# Side-chain replacements in a minibinder against a DUF4326 domain-containing protein

The target was a DUF4326 domain-containing protein.

Target sequence: MRLPIRIQRRRARGWRMPAHTKYVGRGSLYGNPYRVARSARELEEGGELVVASADEAVARYREWIEQTREGRFVASCAARNLWGLDLACWCKLDQPCHADVLLEIANPRGEDEFKNRYYRMWDRE

Starting binder: GEREREREIRRAAYRSAQAIKDLSIDEQADAYLAIVDVASKEYGEGSDDLQKFESEVALFVFKGSR

Computed backbone of the complex, before any changes:
Amino acid sequence: MRLPIRIQRRRARGWRMPAHTKYVGRGSLYGNPYRVARSARELEEGGELVVASADEAVARYREWIEQTREGRFVASCAARNLWGLDLACWCKLDQPCHADVLLEIANPRGEDEFKNRYYRMWDRE
Amino acid sequence: GEREREREIRRAAYRSAQAIKDLSIDEQADAYLAIVDVASKEYGEGSDDLQKFESEVALFVFKGSR
């Protein structure tokens, strides 16, 4: 099976979600609770879930996945249900996106590698 | 109507969340995904109704932790 990839969901007329693709963006179980501020005001006023850059949003998502009960639940679902699927989000493909984290979780090179990456909160081995 | 369908989705999500709320994380994930698989047949794969059901179950389990 080829390695799954990110898909950019688009608003363009005629665009359709490809087969074997799961939407993982805002509003889904897999959505990143952190978002990039759209303005300097939003960054100042938006609270701890509003961040300055896409890199920061992804870094915070990784922490959330590893360190919270909800995040670990989401990771468990991703490992079980997203294996082999392309993952769609609105993010441009040249930008960091939490979908990259989900691809890693769902498609480890081996069970031990998945456990090593995301295991420090689970008592396994 | 639309409003009634949204309330039905929320109620079904709440019942599902209550059924799995006290399980371990791995048991919750297994049960949740089985519940979503059944719901996908009812609401339709990729539908807005299914997406709302998925998110409402998680919300009720974690009570708006985001």

All structures and binding outcomes described here were computed, and none was measured.

## Round 1: Ser55Thr

Ser55, in the binder's third helix, only grazed target Gly27 and was replaced with threonine. Per the model, Ser55Thr probably enhanced recognition of the target greatly, and it was carried forward.

Thr55 formed a hydrogen bond to the Gly27 backbone, as did binder Gln51, one helical turn away. Threonine keeps the hydroxyl of serine and adds a methyl branch, which may have seated this stretch of helix more firmly against the target loop.

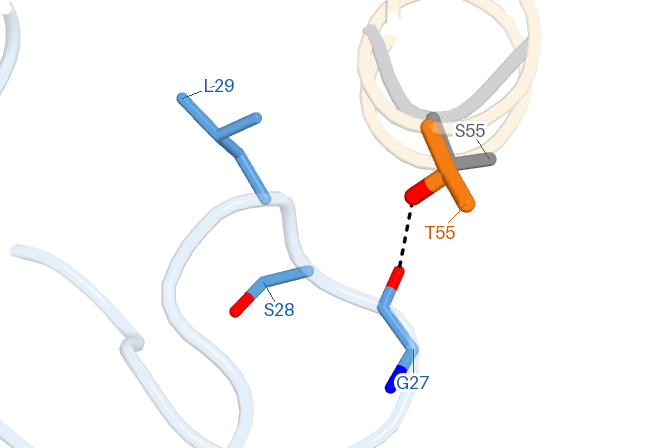
Ser55Thr beside target Gly27, Ser28 and Leu29, with the old side chain in gray, the new one in orange and target residues in blue. In every panel, a dashed line is a polar contact in that particular model; a bond that most other predictions lack is treated as absent in the text.

## Round 2: Ala58Phe

Ala58, further along the third helix, lightly contacted target Leu29 and Phe73. When it came to Ala58Phe, predicted binding got worse, and alanine was retained.

The new ring lay against target Leu29, Glu70 and Phe73. The added contact brought no benefit, perhaps because the helix had to shift to make room for so large a side chain.

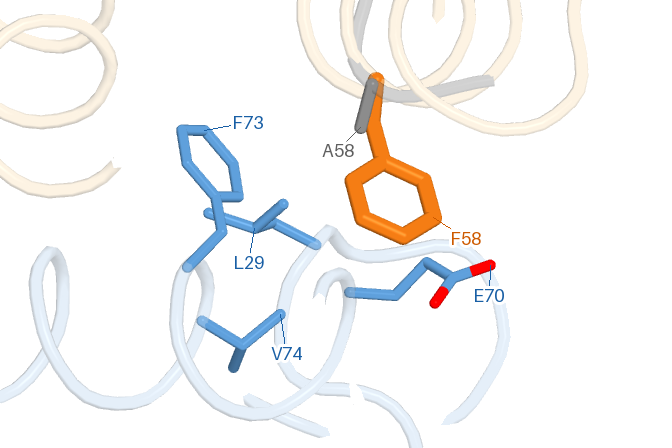
Ala58Phe with target Leu29, Glu70, Phe73 and Val74.

## Round 3: Phe62Leu

Phe62, in the third helix, rested against target Arg69, Glu70 and Phe73. The Phe62Leu replacement seemed to hurt predicted binding badly and was discarded.

The variant could not be placed reliably on the target. Leucine is also hydrophobic, so the site probably depended on the size or flat aromatic face of phenylalanine.

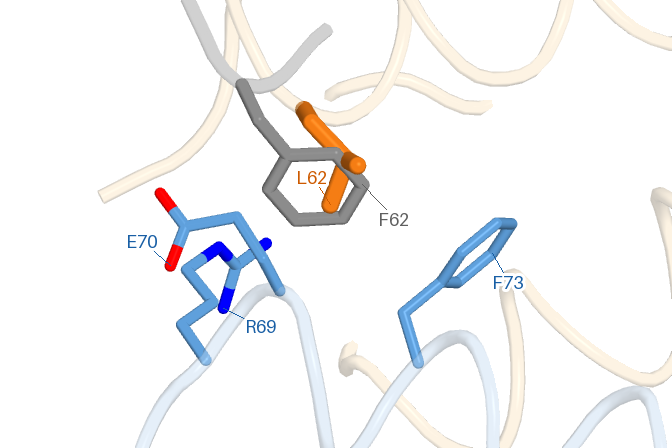
Phe62Leu with target Arg69, Glu70 and Phe73.

## Round 4: Asp49Leu

Asp49, in the third helix, had no lasting contact with the target. With Asp49Leu present, the binder's hold was predicted to tighten, and the replacement joined Ser55Thr in the best design so far.

Leu49 did not engage the target either, so contacts did not explain the gain. Leucine favors helices more than aspartate does and may have steadied the segment carrying binder Gln51 and Thr55.

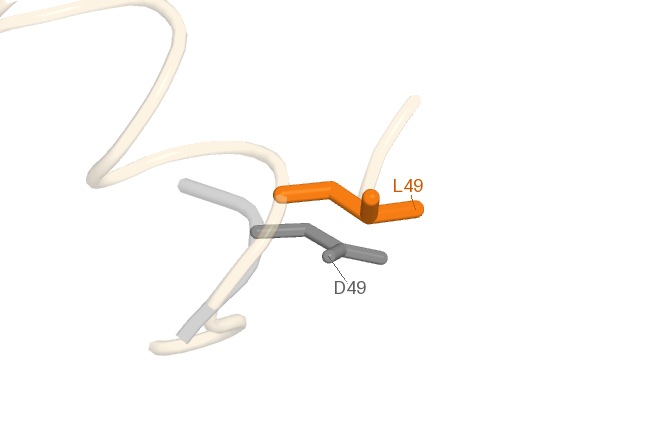
Asp49Leu, with no target residue near enough to be drawn.

## Round 5: Gln51Glu

Gln51, in the third helix, sat against target Gly27 and hydrogen-bonded to its backbone. When Gln51Glu was introduced, the computed verdict for binding was severe impairment, and glutamine stayed.

Glu51 only brushed target Tyr23, Gly27 and Ser28. Binder Thr55, which by then lay against Ser28, traded that contact for a hydrogen bond to the Gly27 backbone, and binder Arg66 lost a salt bridge to target Glu70. Charged glutamate cannot donate a hydrogen bond to a backbone carbonyl, which was probably the role of the glutamine amide.

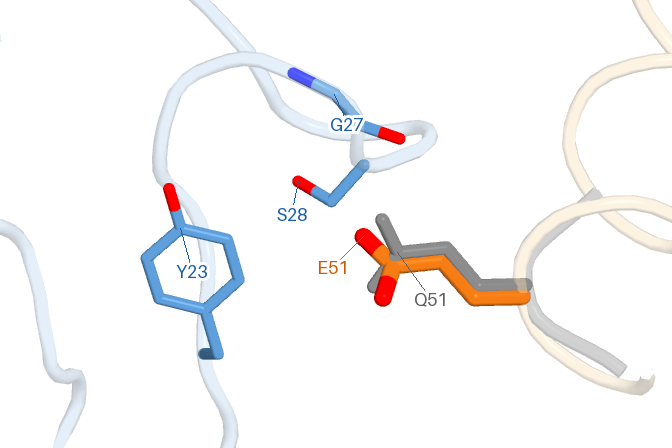
Gln51Glu with target Tyr23, Gly27 and Ser28.

## Round 6: Asp26Tyr

Asp26, in the binder's second helix, made a hydrogen bond to target Ser76 and a salt bridge to target Arg80. Computationally, the binder carrying Asp26Tyr bound far less favorably than the best design so far, and it was set aside.

Tyr26 lay along target Arg80, Arg120 and Arg124 and made a backbone hydrogen bond to Arg80. Binder Ala29 lost contact with target Cys77, and binder Arg66 lost its salt bridge. Aromatic packing apparently could not substitute for a negative charge in this arginine-rich area.

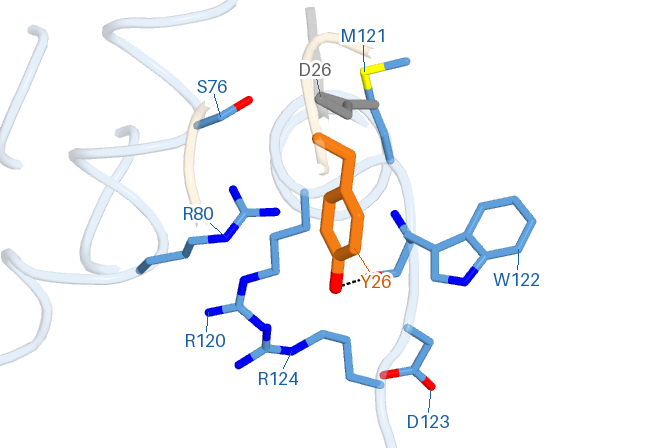
Asp26Tyr with target Ser76, Arg80 and the stretch from Arg120 to Arg124.

## Round 7: Ala58Trp

In the best design so far, Ala58 of the third helix just reached target Leu29. Per the model, Ala58Trp probably impaired recognition severely, and it was not kept.

Trp58 pressed against target Leu29 and Phe73, but binder Gln51 lost its hydrogen bond and packing with target Gly27, and binder Thr55 left target Ser28. The indole likely pushed the helix off that loop. Together with Ala58Phe, this suggested a penalty that grew with side-chain size.

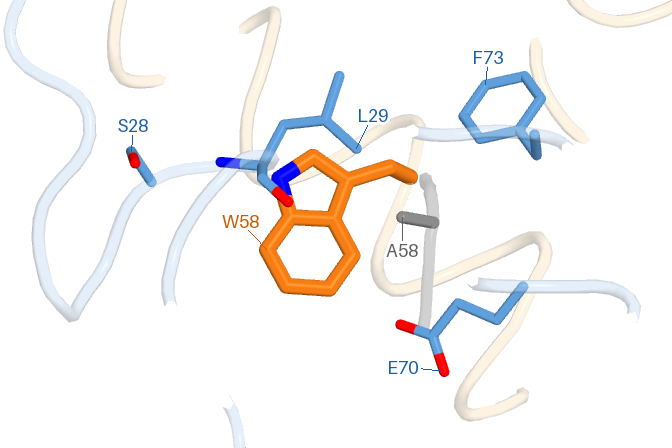
Ala58Trp with target Ser28, Leu29, Glu70 and Phe73.

## Round 8: Ala29Asn

Binder Ala29, in the second helix, nestled among target Phe73, Ser76, Cys77 and Arg80. With Ala29Asn, modelled binding got much worse, so alanine remained.

No dependable bound arrangement emerged. A methyl group fitted closely against the target helix here, and a larger, polar amide probably lacked both room and hydrogen-bonding partners.

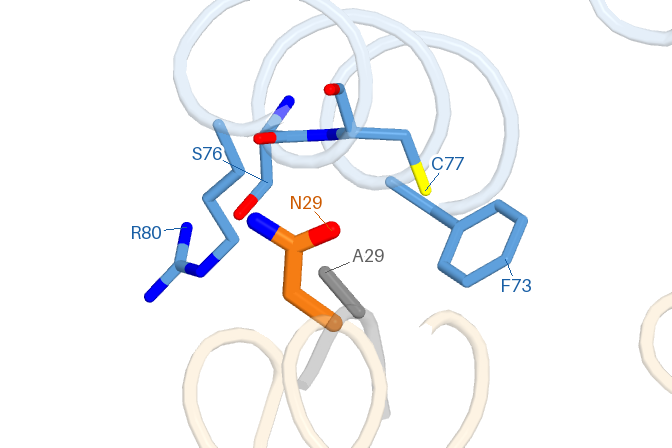
Ala29Asn, laid onto the earlier design's pose, with target Phe73, Ser76, Cys77 and Arg80.

## Round 9: Ile25Trp

Ile25, in the second helix, leaned on target Arg69, Arg72 and Phe73. The Ile25Trp replacement appeared to do great harm to predicted binding and was dropped.

The position of this variant on the target was uncertain. Isoleucine suits a surface formed by an aromatic ring and the aliphatic stems of arginines, whereas the rigid indole may have been too large for it.

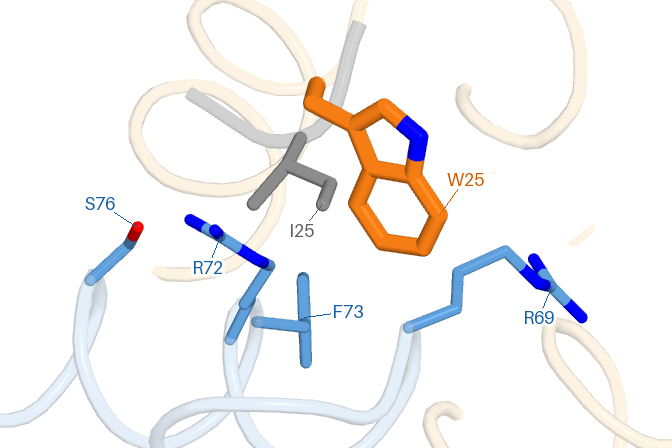
Ile25Trp with target Arg69, Arg72, Phe73 and Ser76.

## Round 10: Arg66Trp

Arg66, at the end of the binder's C-terminal tail, formed a salt bridge with target Glu70. With Arg66Trp in place, the binder's hold was expected to loosen markedly, and arginine was retained.

Trp66 found no stable partner on the target. Losing the charge pair may have contributed, as may leaving a large hydrophobic group exposed on the tail.

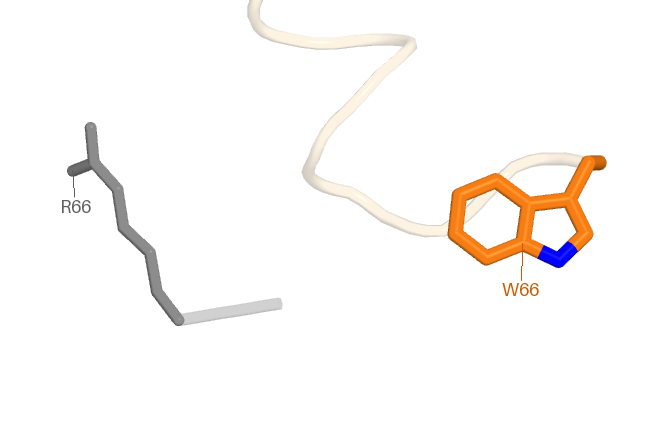
Arg66Trp, with the old binder laid onto the new pose and no target residue near enough to be drawn.

## Round 11: Phe53Tyr

Phe53, in the third helix, made no sustained contact with the target. On introduction of Phe53Tyr, the predicted verdict was a large impairment, and the best design so far stood.

Tyr53 likewise stayed off the target, and binder Arg66 lost its salt bridge to target Glu70. The contacts offered little explanation, although the added hydroxyl could have disturbed the binder's own packing.

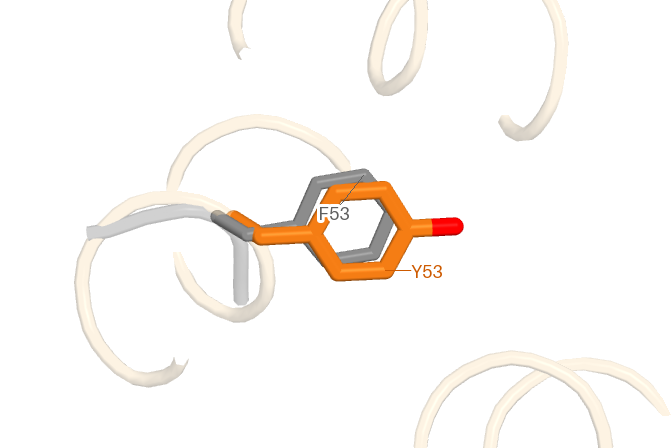
Phe53Tyr, with no target residue close enough to appear.

## Round 12: Ile25Val

Ile25, which contacted target Arg69, Arg72 and Phe73 from the second helix, was shortened to valine. Computationally, this binder bound much less favorably than the best design so far and was not kept.

Val25 reached the same target residues, but binder Ala29 parted from target Cys77 and binder Arg66 from target Glu70. The shorter side chain may have filled the site less completely and shifted the helix. With tryptophan also disfavored, the position appeared to require a close match in size.

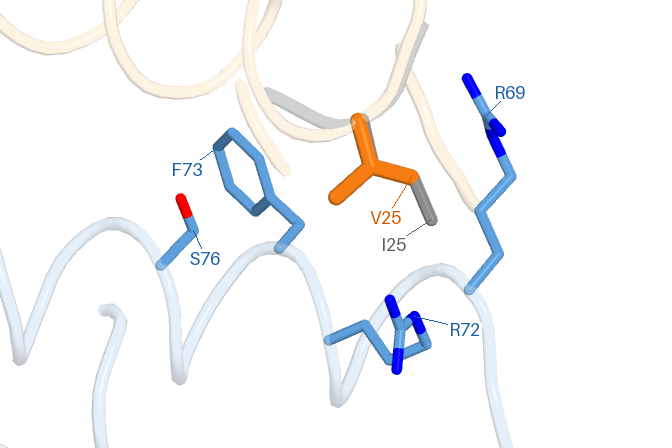
Ile25Val with target Arg69, Arg72, Phe73 and Ser76.

## Round 13: Gln51Asn

Gln51 of the third helix both touched target Gly27 and hydrogen-bonded to its backbone. According to the model, Gln51Asn probably impaired recognition, and glutamine was kept.

Asn51 preserved the hydrogen bond but not the packing. The penalty was smaller than for glutamate, suggesting that the amide mattered most and that the extra length of glutamine improved the fit.

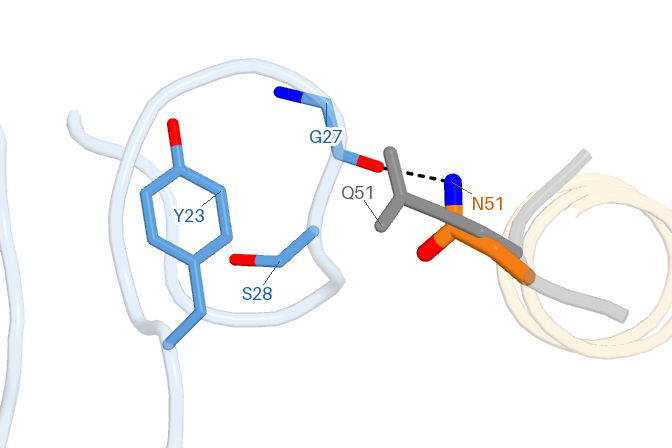
Gln51Asn with target Tyr23, Gly27 and Ser28.

## Round 14: Phe62Asp

Phe62, whose ring met target Arg69, Glu70 and Phe73 from the third helix, was replaced with aspartate. Predicted binding got far worse, and the replacement was rejected.

The variant had no well-defined placement on the target. Aspartate could in principle pair with Arg69, but it removed the nonpolar surface facing Phe73 and probably brought a like charge close to Glu70.

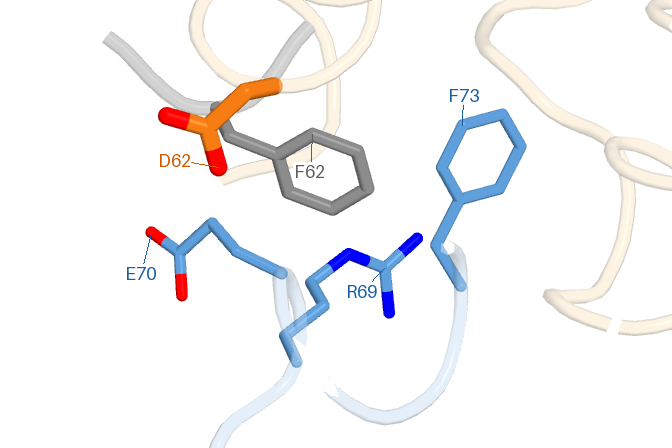
Phe62Asp with target Arg69, Glu70 and Phe73.

## Round 15: Phe62Lys

The same binder ring, adjoining target Arg69, Glu70 and Phe73, was next exchanged for a positive side chain. Phe62Lys seemed to hurt computed binding greatly, and phenylalanine stayed.

Again, no trustworthy complex was obtained. Neither charge nor the aliphatic leucine had substituted for phenylalanine, which pointed to a need for aromatic packing, plausibly against Phe73.

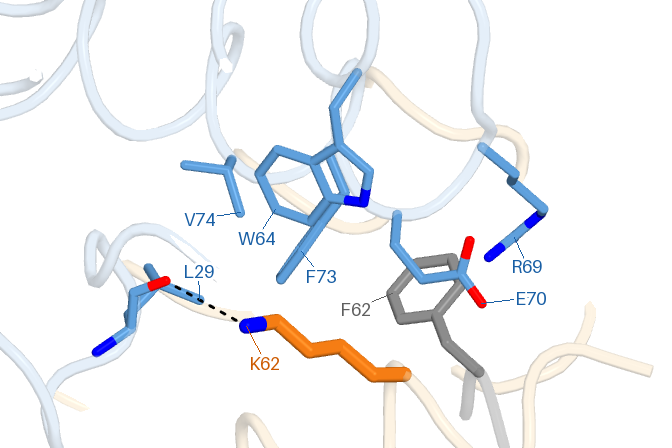
Phe62Lys with target Leu29, Trp64, Arg69, Glu70, Phe73 and Val74.

## Round 16: Ser65Phe

Ser65, in the binder's C-terminal tail, made only glancing contact with target Glu70. With Ser65Phe present, the modelled hold on the target loosened sharply, and serine was retained.

Phe65 did not settle on the target, and binder Arg66 lost its salt bridge to Glu70. Binder Thr55 exchanged its contact with target Ser28 for a hydrogen bond to the backbone of target Gly27. As at position 66, an aromatic group without a partner may have unsettled the tail.

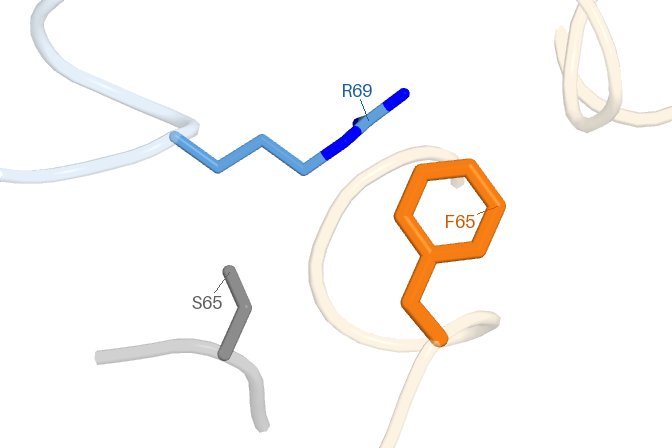
Ser65Phe near target Arg69, with the old binder laid onto the new pose.

## Round 17: Phe62Leu

Phe62Leu was tried again, now in a binder containing Leu49, with Phe62 still set against target Arg69, Glu70 and Phe73. The computed verdict was severe impairment, and the best design so far was unchanged.

As in round 3, the variant could not be positioned with confidence. Leu49, earlier in the same helix, apparently did not compensate for the missing ring.

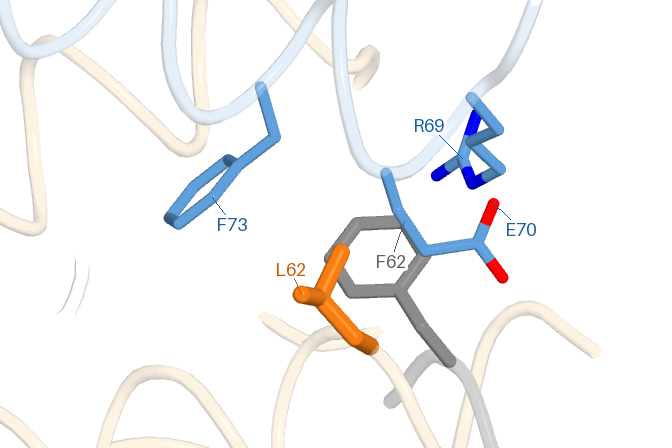
Phe62Leu beside target Arg69, Glu70 and Phe73.

## Round 18: Gln28Met

Binder Gln28, in the second helix, lay against target Phe73 and no longer made its initial hydrogen bond to target Arg69. Computationally, the binder carrying Gln28Met bound more favorably than the best design so far, and it took that design's place.

Met28 kept the Phe73 contact, and binder Lys21 gained a backbone hydrogen bond to Arg69. A flexible, nonpolar thioether probably suited the aromatic ring better than an amide did. Binder Arg66 lost its salt bridge to target Glu70, suggesting that this loss alone did not account for the earlier setbacks.

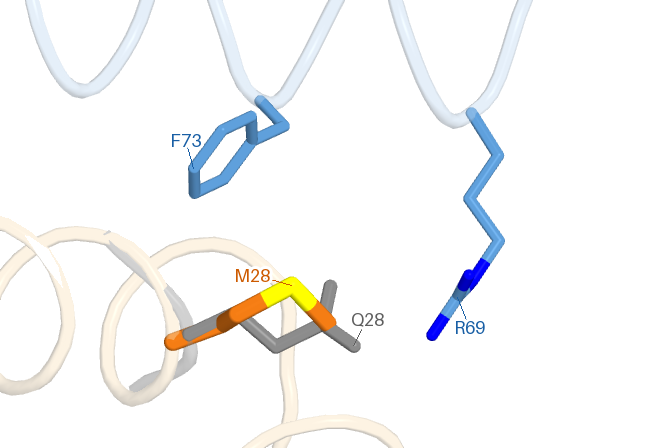
Gln28Met with target Arg69 and Phe73.

## Round 19: Asp30Glu

Asp30, in the second helix, lay alongside target Arg80 and formed a salt bridge with it. Per the model, Asp30Glu probably left recognition about the same, and it was not carried forward.

Glu30 only skimmed target Arg80 and Arg124, and binder Ala29 lost contact with Arg80, while binder Glu54 gained a salt bridge to target Lys22. These changes may have offset one another.

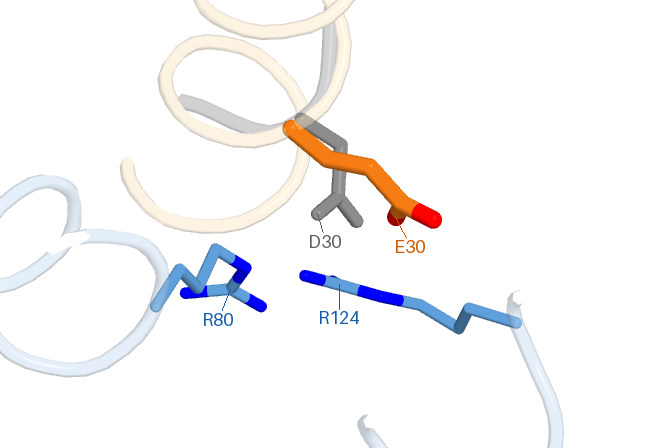
Asp30Glu with target Arg80 and Arg124.

## The design with Gln28Met, Asp49Leu and Ser55Thr

The best design overall combined Gln28Met, Asp49Leu and Ser55Thr. It was predicted to bind far better than the starting binder, and its interface was modelled with confidence.

Final binder: GEREREREIRRAAYRSAQAIKDLSIDEMADAYLAIVDVASKEYGEGSDLLQKFETEVALFVFKGSR

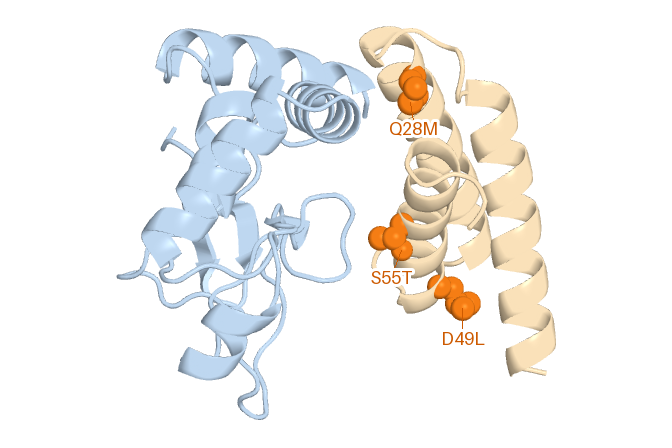
The whole final complex, with the target in pale blue, the binder in pale orange and side chains that differ from the start as orange spheres.

## What the predictions favored

The predictions favored a closely fitted nonpolar surface around target Phe73. On the binder, this meant isoleucine at position 25, methionine at 28, a small alanine at 29 and an aromatic phenylalanine at 62. Binder Tyr32 and Leu33 extended that surface toward target Leu29, Cys77 and Asn81, although neither was varied.

Polar contacts flanked this patch. Target Arg80 was best met by an acidic side chain at binder position 26, while position 30 accepted either aspartate or glutamate. The target's Gly27 and Ser28 loop favored a glutamine amide at binder position 51 and threonine at 55. Without direct target contact, leucine was preferred to aspartate at 49, and phenylalanine to tyrosine at 53.

The predictions argued against enlarging binder Ala29 or Ala58, resizing Ile25, replacing Phe62 with aliphatic or charged residues, charging or shortening Gln51, and placing aromatic groups at positions 26, 65 or 66. Every replacement that introduced a large ring lowered predicted binding, even when it reached more of the target.